Edits to an antibody Fv against a bacterial DUF2087 domain-containing protein

Target, DUF2087 domain-containing protein: MSELIDEFDGILRWPKKRSDKEIVVQWLSTKFDFDKKYSESEVNEIINQHHSFADIALLRRELISRKYMLRKDDGSQYWKIDQ

Starting Fv, with VH and VL each numbered sequentially: VH: EVQLVQSGAEVKKPGASVKVSCKASGYTFTDHRIYWVRQAPGQGLEWIGEIYPKSGIANFNEKFKSRATLTVDTSTSTAYLELSSLRSEDTAVYYCARLYGNGYWGQGTLVTVSS VL: DIQMTQSPSSLSASVGDRVTITCKASQNINFFLAWFQQKPGKAPKGLIRSATTLDSGVPSRFSGSGSGTDFTLTISSLQPEDFATYYCQQSMSYPRTFGQGTKVEIK

Every structure and outcome here is a computed view of the interface, and none is a laboratory measurement.

Design 1. The takeaway for tyrosine in place of VL Arg49 is that predicted binding deteriorates. In the starting design, this framework arginine packs against the target's Phe8, in a loop near the N-terminus. With tyrosine, the model cannot place the Fv reliably, so there are no new contacts to compare. A rigid, neutral ring may be a poor substitute for a flexible, positive side chain beside this acidic loop. The starting design remains the current lead.

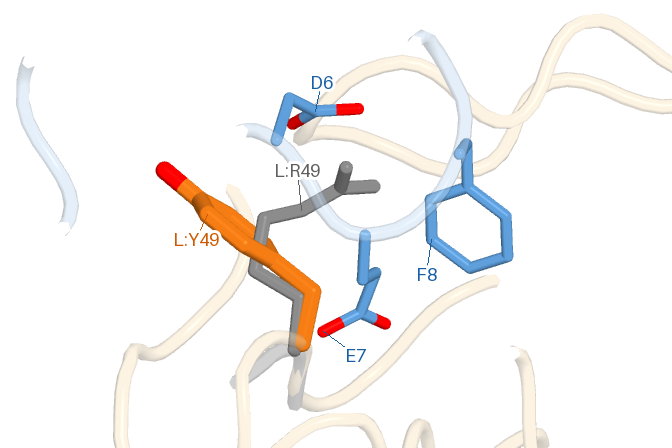
Tyrosine in place of VL Arg49 is overlaid on the earlier pose near target Asp6, Glu7 and Phe8, with the old side chain gray, the new one orange and the target's residues blue. Throughout, dashed lines are the polar contacts of just the one model drawn; the discussion ignores those that don't recur across predictions.

Design 2. This design models lysine in place of VH Gly101, which appears to enhance binding to the target. The glycine, in CDR-H3, has no consistent contact, and the lysine only grazes the target's Asp6. The clearer change is at VH Arg33, which gains a salt bridge and packing with the target's Asp9 and a hydrogen bond to its backbone. The benefit may therefore be indirect, perhaps because replacing a flexible glycine steadies CDR-H3. This design becomes the current lead.

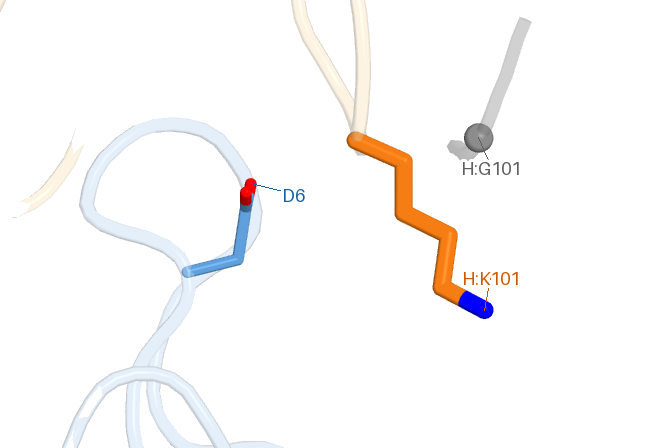
Lysine in place of VH Gly101 is shown with target Asp6.

Design 3. Against the target, the form with tyrosine in place of VH Asn59 is predicted to perform on a par with the current lead. The CDR-H2 asparagine brushes the target's Gln49 and His50, while the larger tyrosine packs against Gln49. However, VH Arg33 loses its own packing there and its salt bridge to the target's Asp9, and VL Ser50 leaves the target's Ser2. Gains and losses seem to cancel, and the edit is set aside.

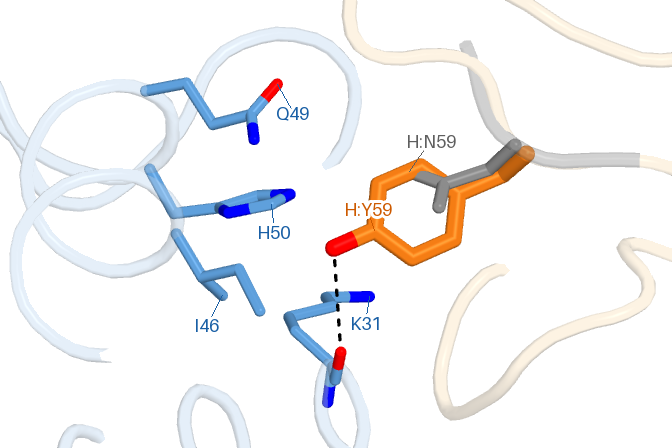
Tyrosine in place of VH Asn59 is shown near target Lys31, Ile46, Gln49 and His50, with the old binder overlaid on the new pose.

Design 4. Predicted binding after putting serine in place of VH Leu99 is reduced. Both residues pack against the target's Phe8 from CDR-H3, but the pose shifts with serine. VH Arg33 loses its salt bridge and hydrogen bond to the target's Asp9 and bonds to the backbone of its His51, while VH Tyr52 slides from the target's Gln49 to Ser52. A small polar side chain probably supports the phenyl ring less well than leucine does. Leu99 stays.

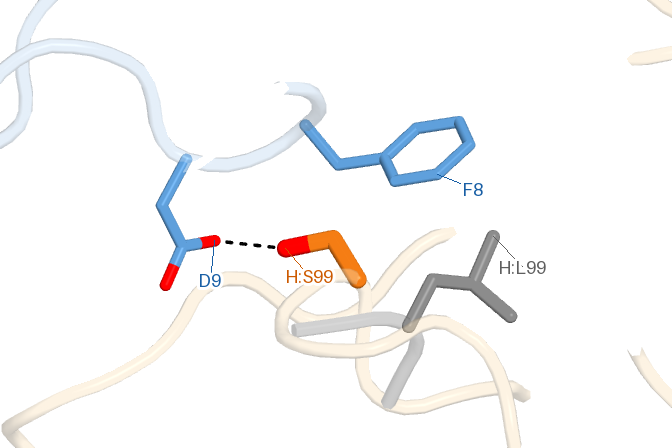
Serine in place of VH Leu99 is shown near target Phe8 and Asp9, with the old binder overlaid on the new pose.

Design 5. For glutamate in place of VH Leu99, the verdict is that predicted binding deteriorates sharply. Where leucine packs against the target's Phe8, glutamate leaves the model without a trustworthy pose. It would presumably put a negative charge against a hydrophobic ring, close to the target's Asp6, Glu7 and Asp9. Together with the serine result, this suggests that the position needs a nonpolar side chain. The current lead is unchanged.

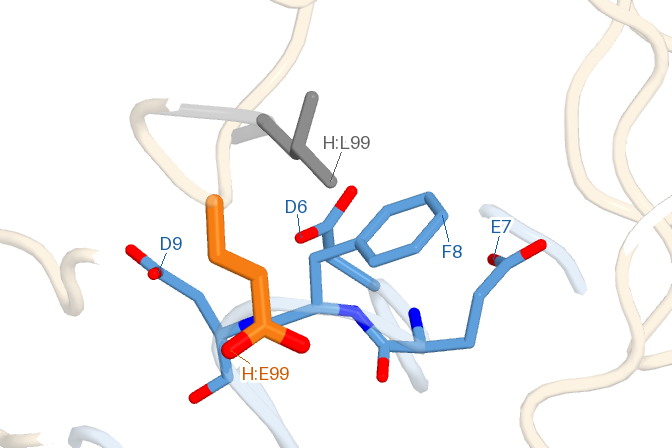
Glutamate in place of VH Leu99 is overlaid on the earlier pose near target Asp6, Glu7, Phe8 and Asp9.

Design 6. Modeled here is threonine in place of VL Ser50, and it appears to impair binding. The CDR-L2 serine packs against the target's Ser2 and hydrogen bonds to its Glu7 through both backbone and side chain. Threonine keeps the packing and the backbone bond but loses the side-chain bond, perhaps because its extra methyl group turns the hydroxyl away. VL Leu33 gains a backbone bond to the same glutamate, but the salt bridge from VH Arg33 to the target's Asp9 disappears. Serine is retained.

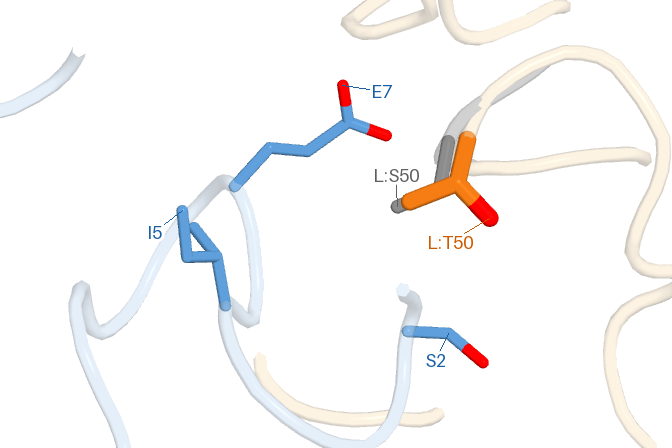
Threonine in place of VL Ser50 is shown with target Ser2, Ile5 and Glu7.

Design 7. The form with histidine in place of VH Arg33, tyrosine in place of VH Asn59 and phenylalanine in place of VL Met92 is predicted to outperform the current lead. In CDR-H1, His33 gives up arginine's salt bridge to the target's Asp9 and hydrogen bond to the Asn48 backbone. It keeps the packing and hydrogen bonds with the target's Asp9 and Gln49, and adds a bond to Asp9 from its own backbone. VH Tyr59 now packs against the target's His50 and bonds to the backbone of its Lys31. In CDR-L3, Phe92 preserves methionine's packing on the target's Gln26 and backbone bond to Thr30, and also packs against Thr30. VL Thr53 comes to rest against the target's Ser2.

The new rings may fit the helical surface more closely, but no single edit can take the credit. Tyr59 made no appreciable difference alone, and the other two are untested separately. All three are carried forward in the current lead.

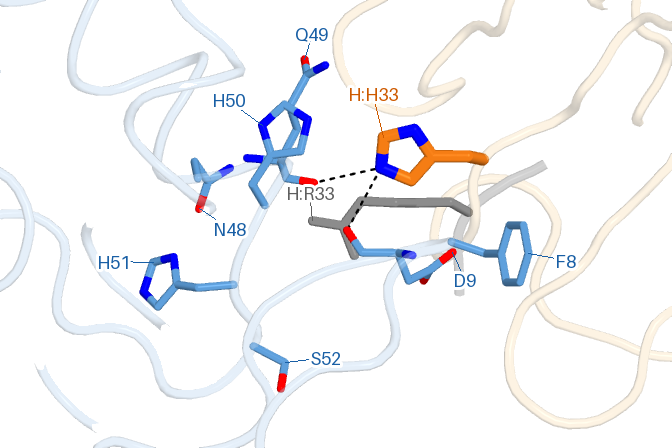
Histidine in place of VH Arg33 is shown with target Phe8, Asp9 and the stretch from Asn48 to Ser52.

Design 8. With isoleucine in place of VL Phe31, computed binding is essentially unchanged. The CDR-L1 phenylalanine packs against the target's Met1 and Ile23, whereas isoleucine reaches only Met1. VL Asn30 loses its hydrogen bond to the target's Gln26 and VL Ser50 its packing on Ser2, while VL Phe92 gains a backbone bond to the target's Lys31. A smaller hydrophobic side chain seems adequate here, but it offers no advantage and is not kept.

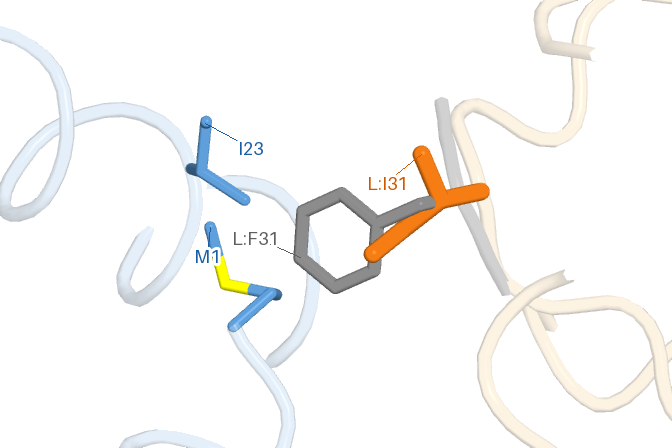
Isoleucine in place of VL Phe31 is shown with target Met1 and Ile23.

Design 9. The takeaway for threonine in place of VL Asn30 is that predicted binding holds steady. This CDR-L1 asparagine hydrogen bonds to the target's Gln26, which threonine only skims. The bond evidently contributes little, as is common for polar pairs that can bond to water instead. The current lead keeps asparagine.

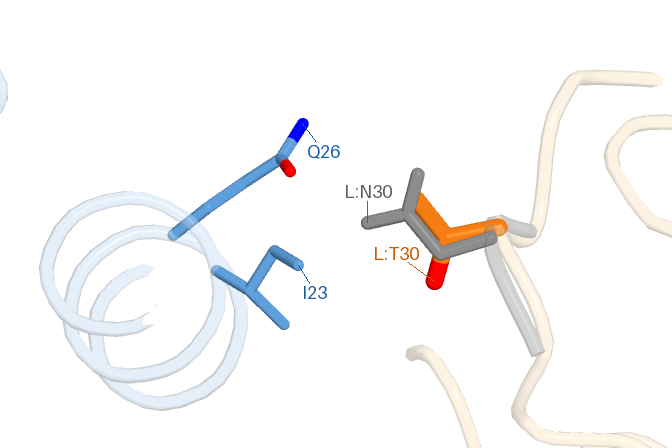
Threonine in place of VL Asn30 is shown with target Ile23 and Gln26.

Design 10. Proline in place of VH Tyr52 appears, in the model, to leave binding unaffected. Either residue packs against the target's Gln49 from CDR-H2. With proline, VH Ser55 joins that packing, while VH Ile57 loses contact with the target's Glu45 and Gln49. The target's Lys31 loses a hydrogen bond from VH Tyr59 and gains one from the VL Phe92 backbone. This edge of the interface seems able to rearrange without needing an aromatic ring at VH 52. The edit is not adopted.

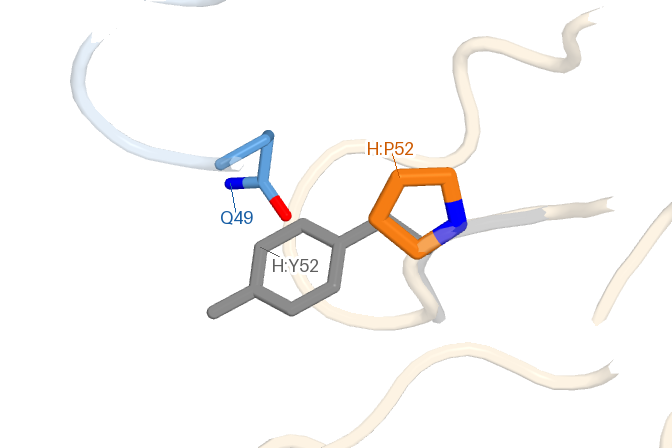
Proline in place of VH Tyr52 is shown with target Gln49.

Design 11. The form with valine in place of VH Lys101 is expected to bind about as well as the current lead. By now, Lys101 hydrogen bonds to the target's Asp6 through its backbone, and valine does the same. Elsewhere, VL Tyr94 switches its hydrogen bond from the target's His50 to Lys31. VH His33 loses its bond to the target's Gln49, and VL Phe92 its packing on Thr30. Since a neutral residue serves equally well, the gain in design 2 more likely came from replacing glycine than from adding charge. Lysine stays.

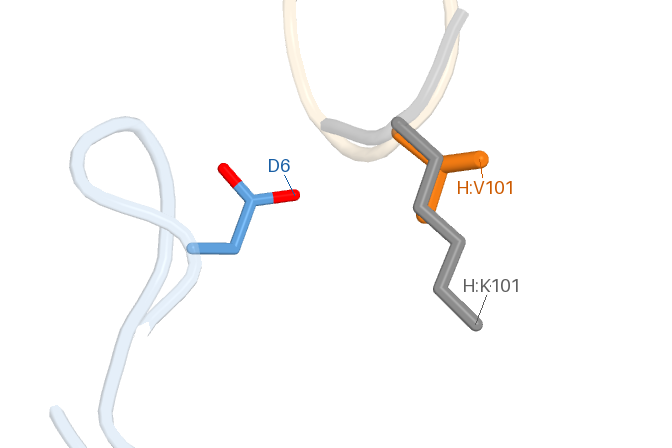
Valine in place of VH Lys101 is shown with target Asp6.

Design 12. Predicted binding after putting lysine in place of VL Leu33 is about the same. The CDR-L1 leucine has only marginal contact with the target's Glu7. Lysine hydrogen bonds to that residue through its backbone and forms no salt bridge, so the added charge seems to go unused. Meanwhile, VH His33 and VL Tyr94 lose their hydrogen bonds to the target's Gln49 and His50, respectively. The current lead stands.

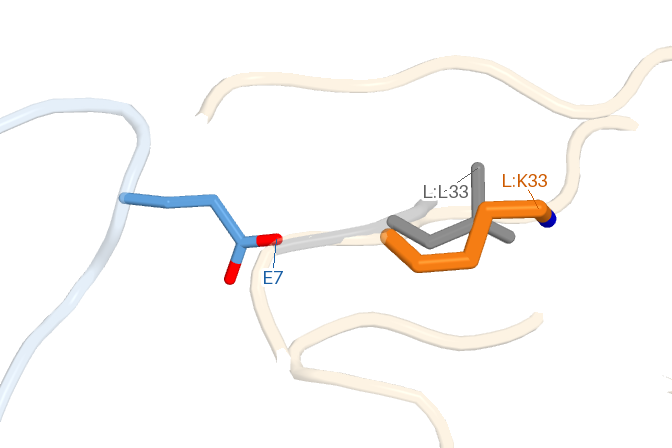
Lysine in place of VL Leu33 is shown with target Glu7.

Design 13. The upshot of phenylalanine in place of VL Arg96 is that computed binding stays level. The CDR-L3 arginine hydrogen bonds to the backbone of the target's Glu7, but also lies near the like charge of its Lys31. Phenylalanine removes both the bond and the likely repulsion, and makes only slight contact with Lys31. VH Tyr59 and VL Tyr94 gain contacts with that lysine, VL Ser91 trades a bond to the target's Trp27 for packing on Phe8, and VL Phe36 and Ser93 lose packing. The exchange looks even, and arginine is kept.

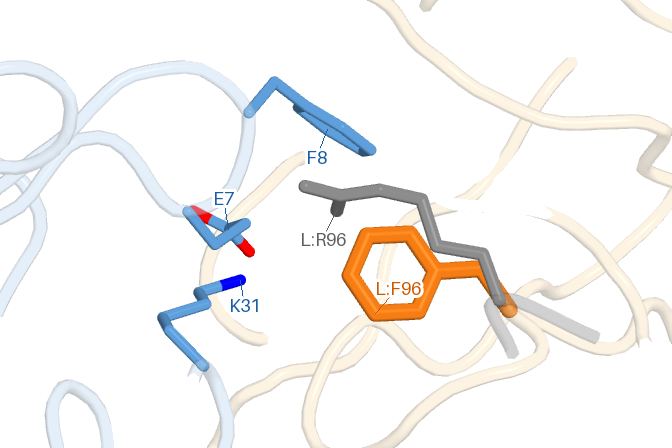
Phenylalanine in place of VL Arg96 is shown with target Glu7, Phe8 and Lys31.

Design 14. This design models aspartate in place of VL Arg49, and it appears to weaken binding. In the current lead, the arginine both packs against the target's Phe8 and forms a salt bridge with its Asp6. Aspartate does neither, and places a negative charge near the target's Glu7. New backbone hydrogen bonds from VH Ile57, VL Leu33 and VL Phe92 apparently do not compensate. With tyrosine also faring worse, the position seems to favor a long, positive side chain. Arg49 remains.

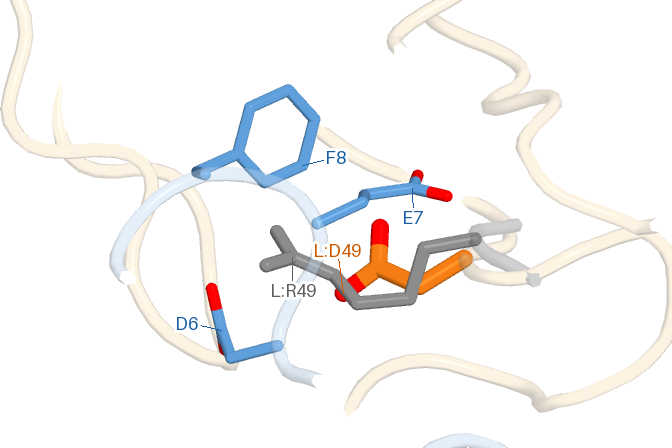
Aspartate in place of VL Arg49 is shown with target Asp6, Glu7 and Phe8.

Design 15. Against the target, the form with histidine in place of VL Asn30 is predicted to do better than the current lead. Histidine exchanges the hydrogen bond to the target's Gln26 for packing against its Ile23. Next door, VL Phe31 gains packing on the target's Ile5, and VH Tyr59 and VL Tyr94 engage the target's Lys31. VH His33 loses its bond to the target's Gln49, and VL Phe36 and Phe92 lose some packing. Threonine also gave up the Gln26 bond but gained nothing, so the ring's contact with Ile23 is the likeliest source of the improvement. The edit is kept.

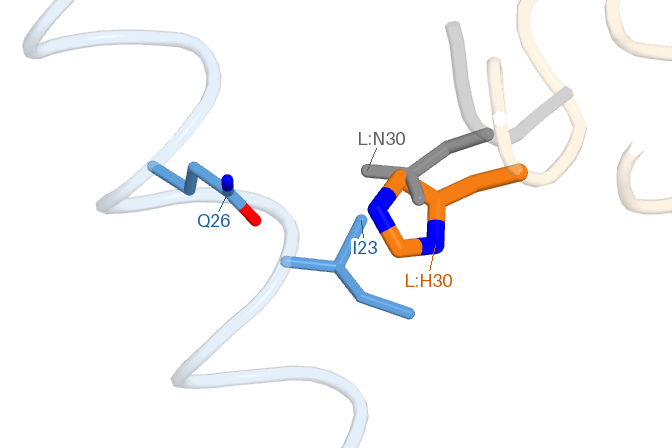
Histidine in place of VL Asn30 is shown with target Ile23 and Gln26.

Design 15 is the best overall, carrying VH His33, Tyr59 and Lys101 with VL His30 and Phe92. It is predicted to bind far better than the starting design, and its interface is modeled with confidence.

Final Fv: VH: EVQLVQSGAEVKKPGASVKVSCKASGYTFTDHHIYWVRQAPGQGLEWIGEIYPKSGIAYFNEKFKSRATLTVDTSTSTAYLELSSLRSEDTAVYYCARLYKNGYWGQGTLVTVSS VL: DIQMTQSPSSLSASVGDRVTITCKASQNIHFFLAWFQQKPGKAPKGLIRSATTLDSGVPSRFSGSGSGTDFTLTISSLQPEDFATYYCQQSFSYPRTFGQGTKVEIK

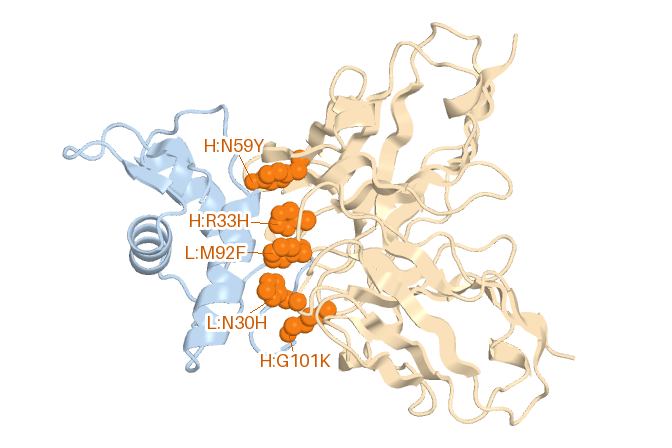
The final complex is shown with the target pale blue, the binder pale orange and the side chains that differ from the start as orange spheres.

The predictions favor a binder built around the target's loop from Asp6 to Asp9, where every setback occurs. The target's Phe8 calls for nonpolar packing from VH Leu99, supported by VH Tyr35 and VL Ala34, Arg49 and Gln89. Its acidic neighbors suit a long, positive side chain at VL 49, a small hydroxyl at VL 50 and a residue other than glycine at VH 101, where lysine and valine serve alike. VH His32, His33 and Tyr100 meet the target's Asp9 without a salt bridge.

Around that core, the predictions favor rings against the target's helices: histidine at VL 30 on Ile23, VL Phe32 on Ile23 and Trp27, and, as a set, VH His33, VH Tyr59 and VL Phe92. VL 31, VL 33, VL 96 and VH 52 each tolerate the substitution tried, without gain. The changes to avoid are polar or acidic residues at VH 99, tyrosine or aspartate at VL 49, and even the extra methyl group of threonine at VL 50.